Client: Which surface of the target does the binder cover?

Consultant: A helical face of L-2-amino-thiazoline-4-carboxylic acid hydrolase from Methanomicrobium, with aromatic and aliphatic side chains in the middle and charged ones around the rim. The 84-residue minibinder lies against it with helices 1 and 3.

Client: The target sequence is: MQDFDEKKKAEIRWNIAADFANYMPVVFDEEFRKISAGRCDAKIKEAESKIFSEAAKREKKYALSLNMPVDTAYDVAKTHEFLSSAIFGSEMKLEITKERNDSARITVKSCPLLKTSLERGTDIRITAESCSVYSKTAVKSLNPKYVLVQQKSMCNMDGECELLVIKK

The starting binder is: MEKEFRKLLKSLLTLIIAFVEMLIEAVDPSEEDREELEEIAEEADELIDKPDIDIEDIKRLQSKLWFVVTKINIKAAREYRRSS

Structure prediction before any mutation:
């Protein structure tokens, strides 16, 4: 009973903290759009891209600090899965499948970033672009031998996200 | 155009401050993490009144904020996994 209470409390605290990571890109984009009214779009796009790129580069620093493996496509995908779940919360679930020729497949059926965007009525195309910048930058930062290729996206009306980690 | 862009930069600095305040209240971070967050909010508050706020100030502050958020989140996720 007491161990269950502590596990539940830790999960709640984790997901309260993760809400801030899920909300941050959405509320900043809302503020950018509210005031610009279509002006300064290039500067806004550059700023948003930079923010997501810098956010994703943190995965490399945490992978090093935690001695997480990044030597193969599967290693990169599994490390990205752990860090993405840790940062964005328990609803960010990435299923990793090891594939031939040093590649890995990432399947996502639940995405708190999309959920947050839908709840706030944000333009889903912005969420898709943010996710693309983040995930591609994270994989490249973890090991520059690899690239991430998006094959399916829930933001583009697919039933799930499907991504490949493959050699450059 | 410049006046409206300056309003945007001030609004983003205000958002950073509010985000820091809400994060501290909601999560009750460690003293070290709280101090880092408070430094970010203090820098944002100082910049609001400057005549030459630049988008690079926003990028830098938001990057610092993201660093602390991810540190807090990874600590929380690891604590959860340990209690499993």

How much of what follows is measured?

Consultant: None of it: the structures and outcomes are all computed predictions. Every mutation is in the binder, and each mutant is built on the running best and compared with it.

Client: Take F5Q/W66F/I74L/R81K. F5 touches target C40, W66 sits among target A21, M24, A55, I87 and F88, I74 meets target Y62 and I87, and R81 meets target F82. Is this mutant going to bind worse?

Consultant: Yes, it is predicted to be worse than the start. The model cannot place it reliably, so there are no new contacts to read. A smaller ring at 66 may underfill that hydrophobic pocket, but the other mutations could be responsible.

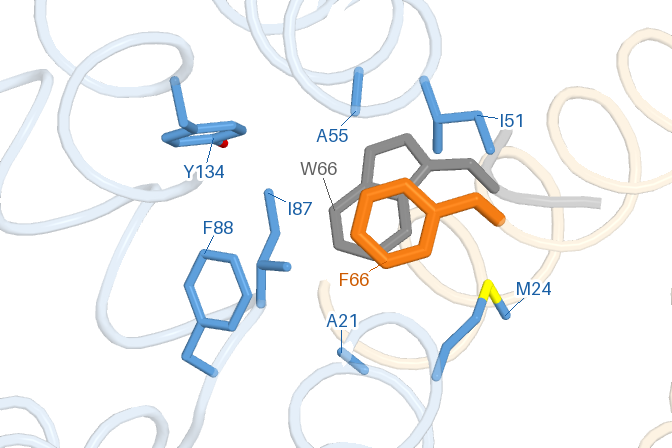
W66F beside target A21, M24, I87 and F88, with the old side chain gray, the new one orange and target residues blue. These views use one predicted model apiece and draw its polar contacts as dashes; only those that persist from model to model count as bonds in the text.

Client: K59, on helix 3, lies against target A47 and K50. Would K59R bind less well than the running best?

Consultant: No, it is predicted to bind better, and becomes the running best. Arginine keeps those contacts, adds target I51 and forms a salt bridge with target E54. Its longer reach probably lets it cover hydrophobic surface while delivering its charge to the glutamate.

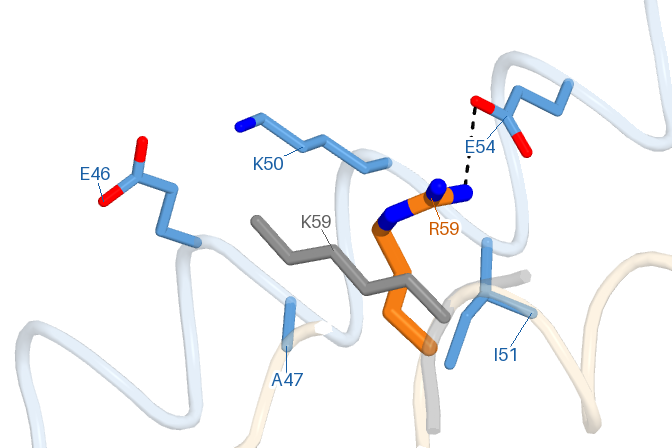
K59R with target A47, K50, I51 and E54.

Client: In L15Y/Q62V, the original leucine touches target V27, F28 and E31, and the glutamine target F28 and I51. Gain or loss?

Consultant: A predicted loss. Y15 retains only target V27, while V62 meets target M24 and I51. Both lose target F28, as does binder I16, so poorer coverage of that ring is a plausible cause, though neither mutation is isolated.

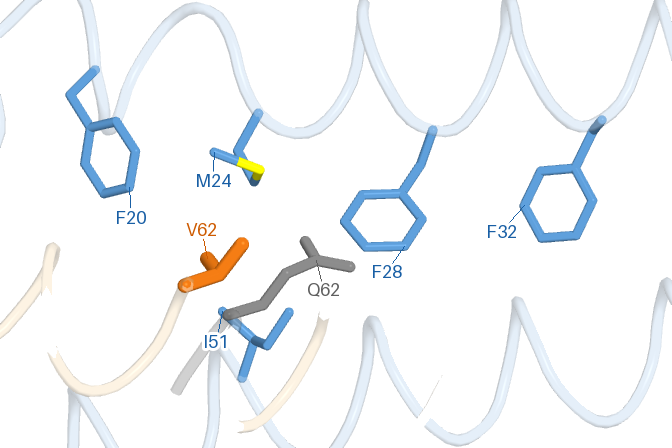
Q62V with target M24, F28 and I51.

Client: L8 rests on target E31, F32 and I35, and F67 on target R58. Does L8M/F67N cost us anything?

Consultant: No, predicted binding holds, and the running best stays. M8 still covers target F32 and I35, and N67 still meets target R58. Apparently neither the exact shape of leucine at 8 nor a ring at 67 is essential.

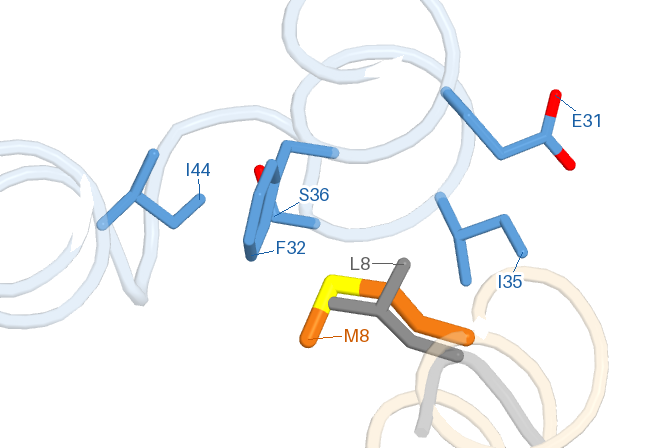
L8M with target E31, F32 and I35.

Client: A26, late in helix 1, touches target F20. Is A26D an improvement?

Consultant: No, it is predicted to be on par. Aspartate still touches target F20 but finds no charged partner. The position is probably exposed enough to tolerate a charge.

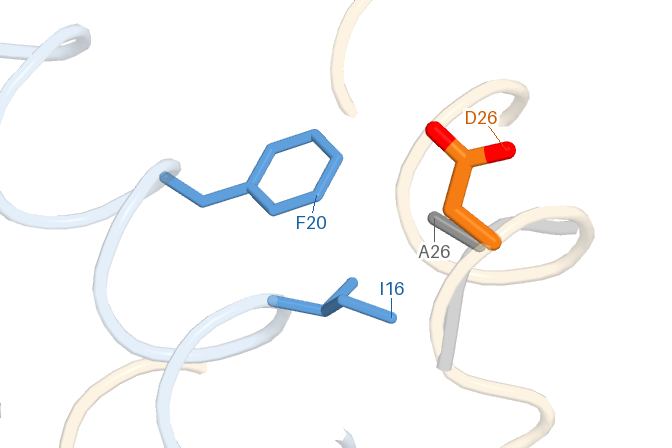
A26D beside target I16 and F20.

Client: And with A26S, at that same contact with target F20, is binding going to be worse?

Consultant: No, about equal in the prediction. Serine keeps the contact. Binder V27 and D28 gain backbone hydrogen bonds to target R13, while binder E79 loses its salt bridge there. Position 26 seems indifferent among these small residues, and alanine stays.

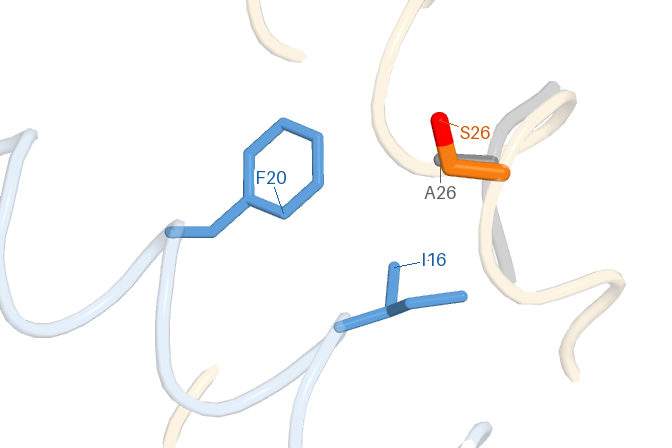
A26S beside target I16 and F20.

Client: F5Y/L15A changes the ring on target C40 and the leucine on target V27, F28 and E31. Would it bind less well?

Consultant: No, it is expected to bind about as well, and is not carried forward. Y5 reaches target I35, R39 and I44, while A15 touches only target F28. The tyrosine may offset the smaller alanine, or both changes may matter little.

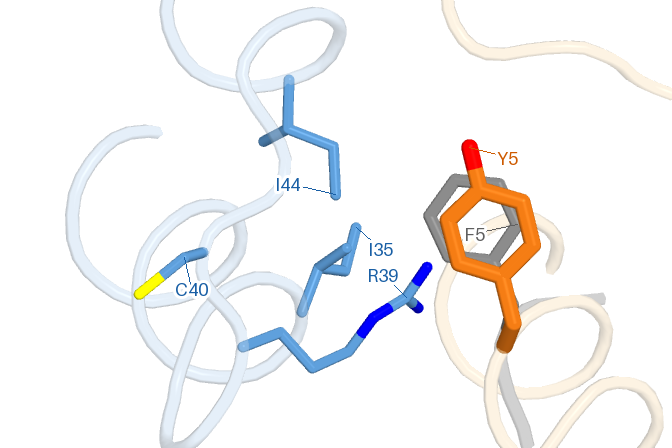
F5Y with target I35, R39, C40 and I44.

Client: Consider R59N/N73Y. R59 bridges to target E54. N73 nestles against target A17 and I87 and hydrogen-bonds to their backbones. Gain or loss?

Consultant: A large predicted loss, with no dependable bound arrangement. Asparagine at 59 cannot make the salt bridge, and tyrosine at 73 is probably too bulky for a spot where a small amide meets the target backbone. Their shares of the damage cannot be separated.

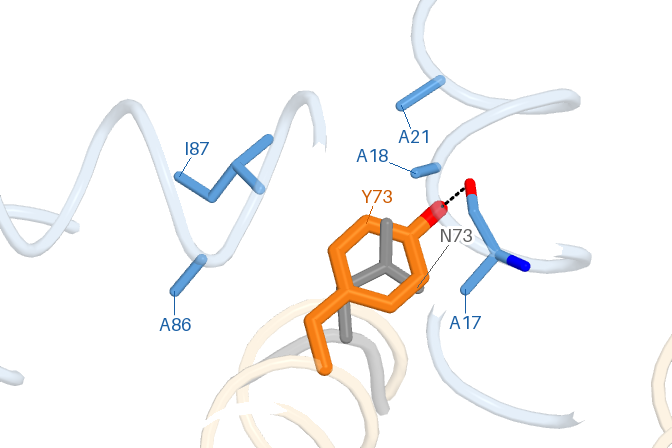
N73Y with target A17, A21 and I87.

Client: M1, in the opening loop, touches target R39. Does M1E cost us anything?

Consultant: No cost is predicted, but no gain either, so methionine stays. Glutamate does form a salt bridge with target R39. An ion pair at a mobile chain end probably earns little, because water competes for both charges.

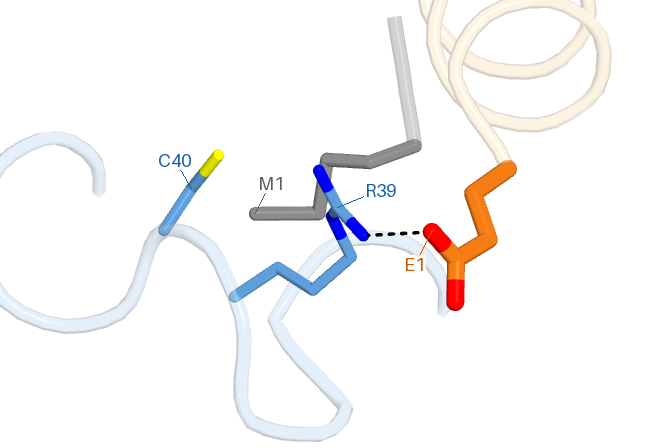
M1E beside target R39 and C40.

Client: Now L8I/L15V/W66M/I74L. The leucines cover the target stretch from V27 to I35, W66 fills the pocket around target M24 and F88, and I74 meets target Y62 and I87. Is it an improvement?

Consultant: No, a large step backward in the prediction, and the binder has no reliable placement. Every replacement is hydrophobic, which suggests that shape matters too. Losing tryptophan is again a suspect, but I74L accompanies both substitutions at 66, so neither is singled out.

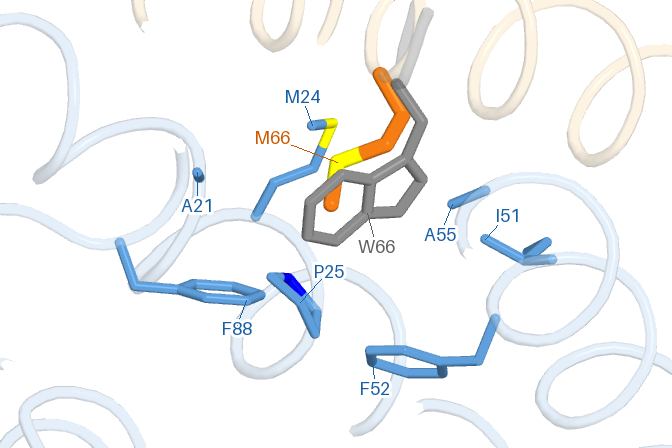
W66M with target A21, M24, P25, F52 and F88.

Client: L15I alone changes the leucine against target V27, F28 and E31. Is it going to bind worse?

Consultant: Yes, the prediction is worse. Isoleucine touches the same residues, so its contacts do not explain the drop. Branching close to the backbone may suit this helical site poorly. That would fit the tolerance of alanine, although that mutant also carries F5Y.

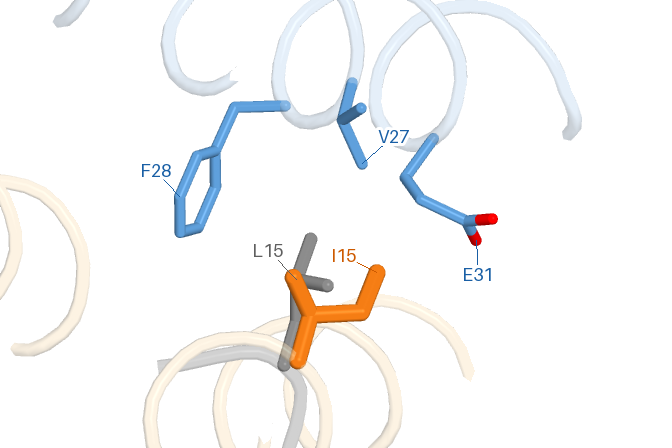
L15I with target V27, F28 and E31.

Client: R59 lies along target A47, K50 and I51 and pairs with target E54. Would R59H bind less well?

Consultant: Yes, less well, by prediction. Histidine keeps the packing but loses the salt bridge, and a new one between binder E56 and target K50 does not compensate. Shorter and mostly neutral, histidine probably serves target E54 poorly.

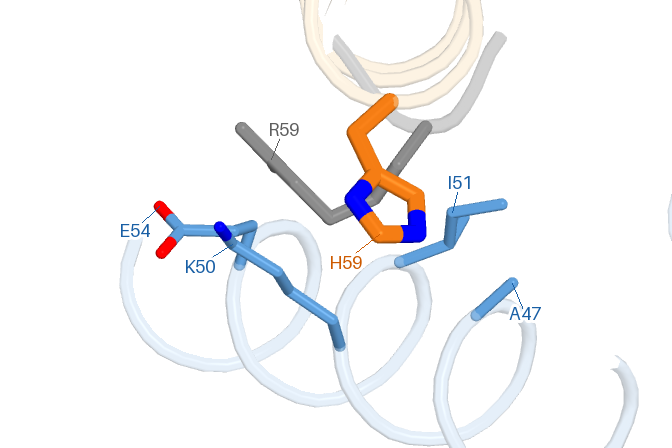
R59H with target A47, K50, I51 and E54.

Client: E79, late in helix 3, forms a salt bridge with target R13. Is E79D a gain or a loss?

Consultant: Seemingly neither; the model calls it a wash, and glutamate stays. The shorter aspartate only grazes target A10 and R13. Losing the bridge so cheaply suggests that this rim pair contributes little.

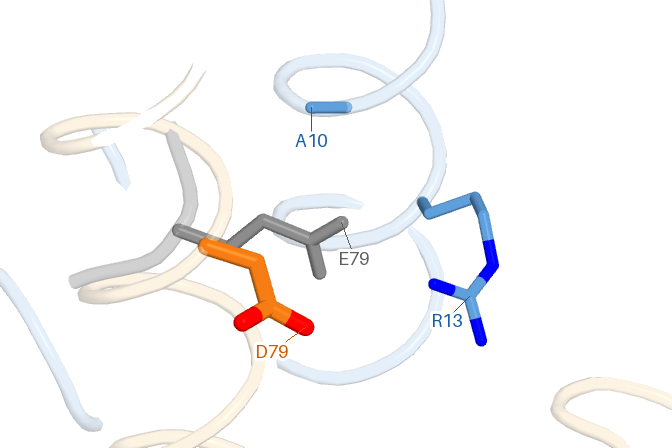
E79D beside target A10 and R13.

Client: In L8H/A77Y, the leucine sits on target E31, F32 and I35, and the alanine on target W14 and A86. Does it cost us anything?

Consultant: No, it gains predicted binding and becomes the running best. H8 shifts to target K34 and I35. Y77 keeps alanine's partners and adds target F82, while binder V27 and D28 gain backbone hydrogen bonds to target R13. A ring filling space between target aromatics is an attractive explanation, but histidine may contribute too.

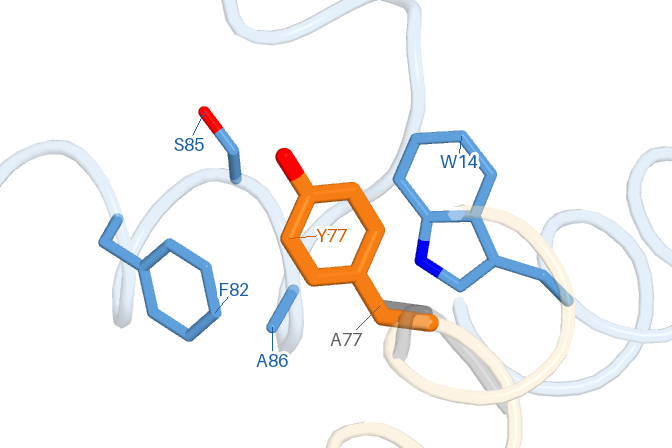
A77Y with target W14, F82 and A86.

Client: K71 has a backbone hydrogen bond with target Y62. Is K71E an improvement?

Consultant: No, it is predicted to be on par, so lysine stays. Glutamate adds a salt bridge with target R58 and another hydrogen bond to target Y62, but binder T70 loses its own bond to that tyrosine. The exchange may simply cancel out.

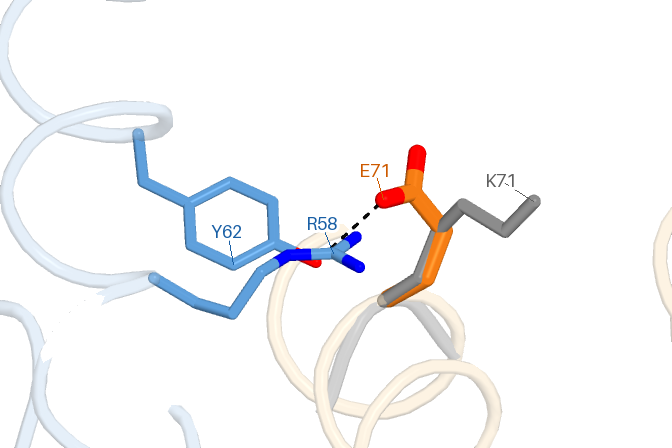
K71E with target R58 and Y62.

Client: Take L12I/S63K/T70Q/S83A. L12 touches target F28, E31 and F32, and S63 only brushes target I51 and E54. T70 lies on target Y62 and I87, hydrogen-bonding to the former, and S83 meets target K7. Is this going to bind worse?

Consultant: No, it is predicted to bind better and becomes the running best. I12 adds target I35. K63 lies along target I51 and forms a salt bridge with target E54, while binder R59 shifts away from target K50 toward F32. Q70 hydrogen-bonds to target R58, Y134 and the backbone of A55, and A83 stays on target K7. The longer polar side chains plausibly reach partners the short ones miss, but the gain belongs to the whole set.

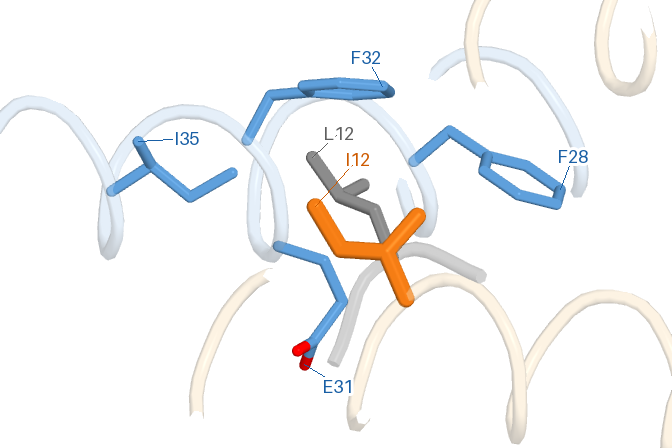
L12I with target F28, E31, F32 and I35.

Client: M22 touches target F20, and R78 touches target L66. Would M22Q/R78L bind less well than the running best?

Consultant: No, about as well in the model, and it is not kept. Q22 stays on target F20, and L78 adds target F82 to its contact with target L66. The extra hydrophobic contact brings no evident benefit.

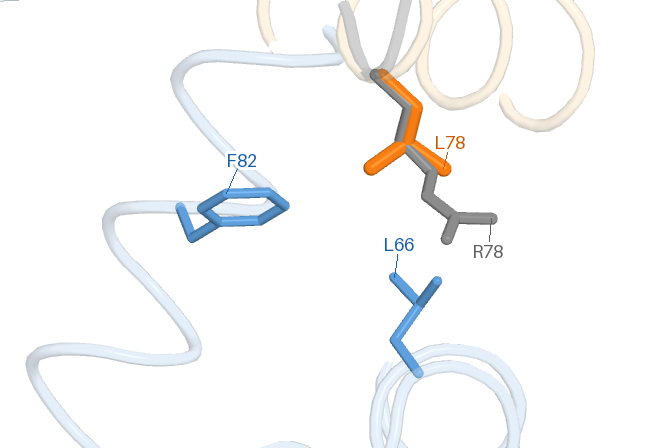
R78L with target L66 and F82.

Client: And M22Q alone, at that contact with target F20: gain or loss?

Consultant: Seemingly neither, as predicted binding is about unchanged. Glutamine, similar in length to methionine, still touches the ring. That suggests it is not masking a benefit from R78L in the paired mutant.

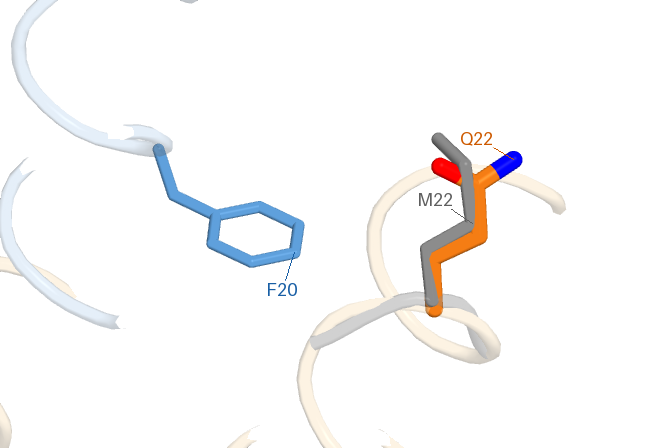
M22Q beside target F20.

Client: Which design comes out best overall?

Consultant: The one carrying L8H/L12I/K59R/S63K/T70Q/A77Y/S83A. It is predicted to bind far better than the start, with a confidently modelled interface.

Its sequence is: MEKEFRKHLKSILTLIIAFVEMLIEAVDPSEEDREELEEIAEEADELIDKPDIDIEDIRRLQKKLWFVVQKINIKAYREYRRAS

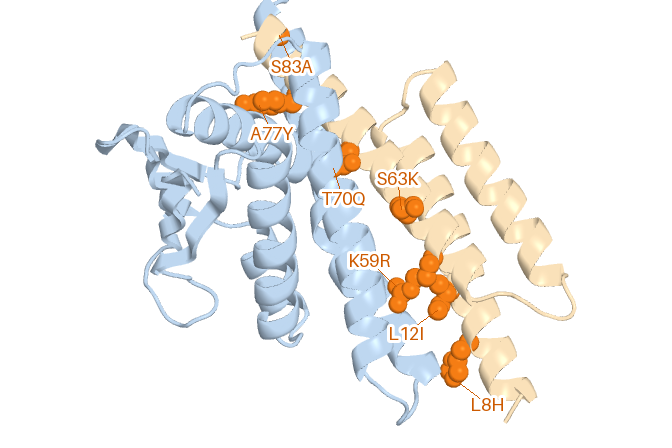
The final complex, with the target pale blue, the binder pale orange and side chains that differ from the start as orange spheres.

Client: So what does this target want from a binder?

Consultant: The predictions favor a closely fitted hydrophobic core. Binder I12, L15, I16 and F19 cover the target stretch from F20 to I35, W66 fills the pocket by target M24 and F88, and the small amide of N73 bonds to the target backbone. The case for keeping W66 and N73 rests on their contacts and on combined mutants.

Around that core, they favor long positive side chains near target E54: arginine at 59, the only gain traced to a single mutation, and lysine at 63. Glutamine at 70, reaching target R58 and Y134, and tyrosine at 77, between target W14 and F82, also belong to improved mutants.

They disfavor isoleucine at 15 and histidine at 59, and warn against combinations that shrink W66, enlarge N73 or uncover target F28. Positions 22 and 26 accept the polar residues tried, and adding or removing salt bridges at 1, 71 or 79 makes little predicted difference.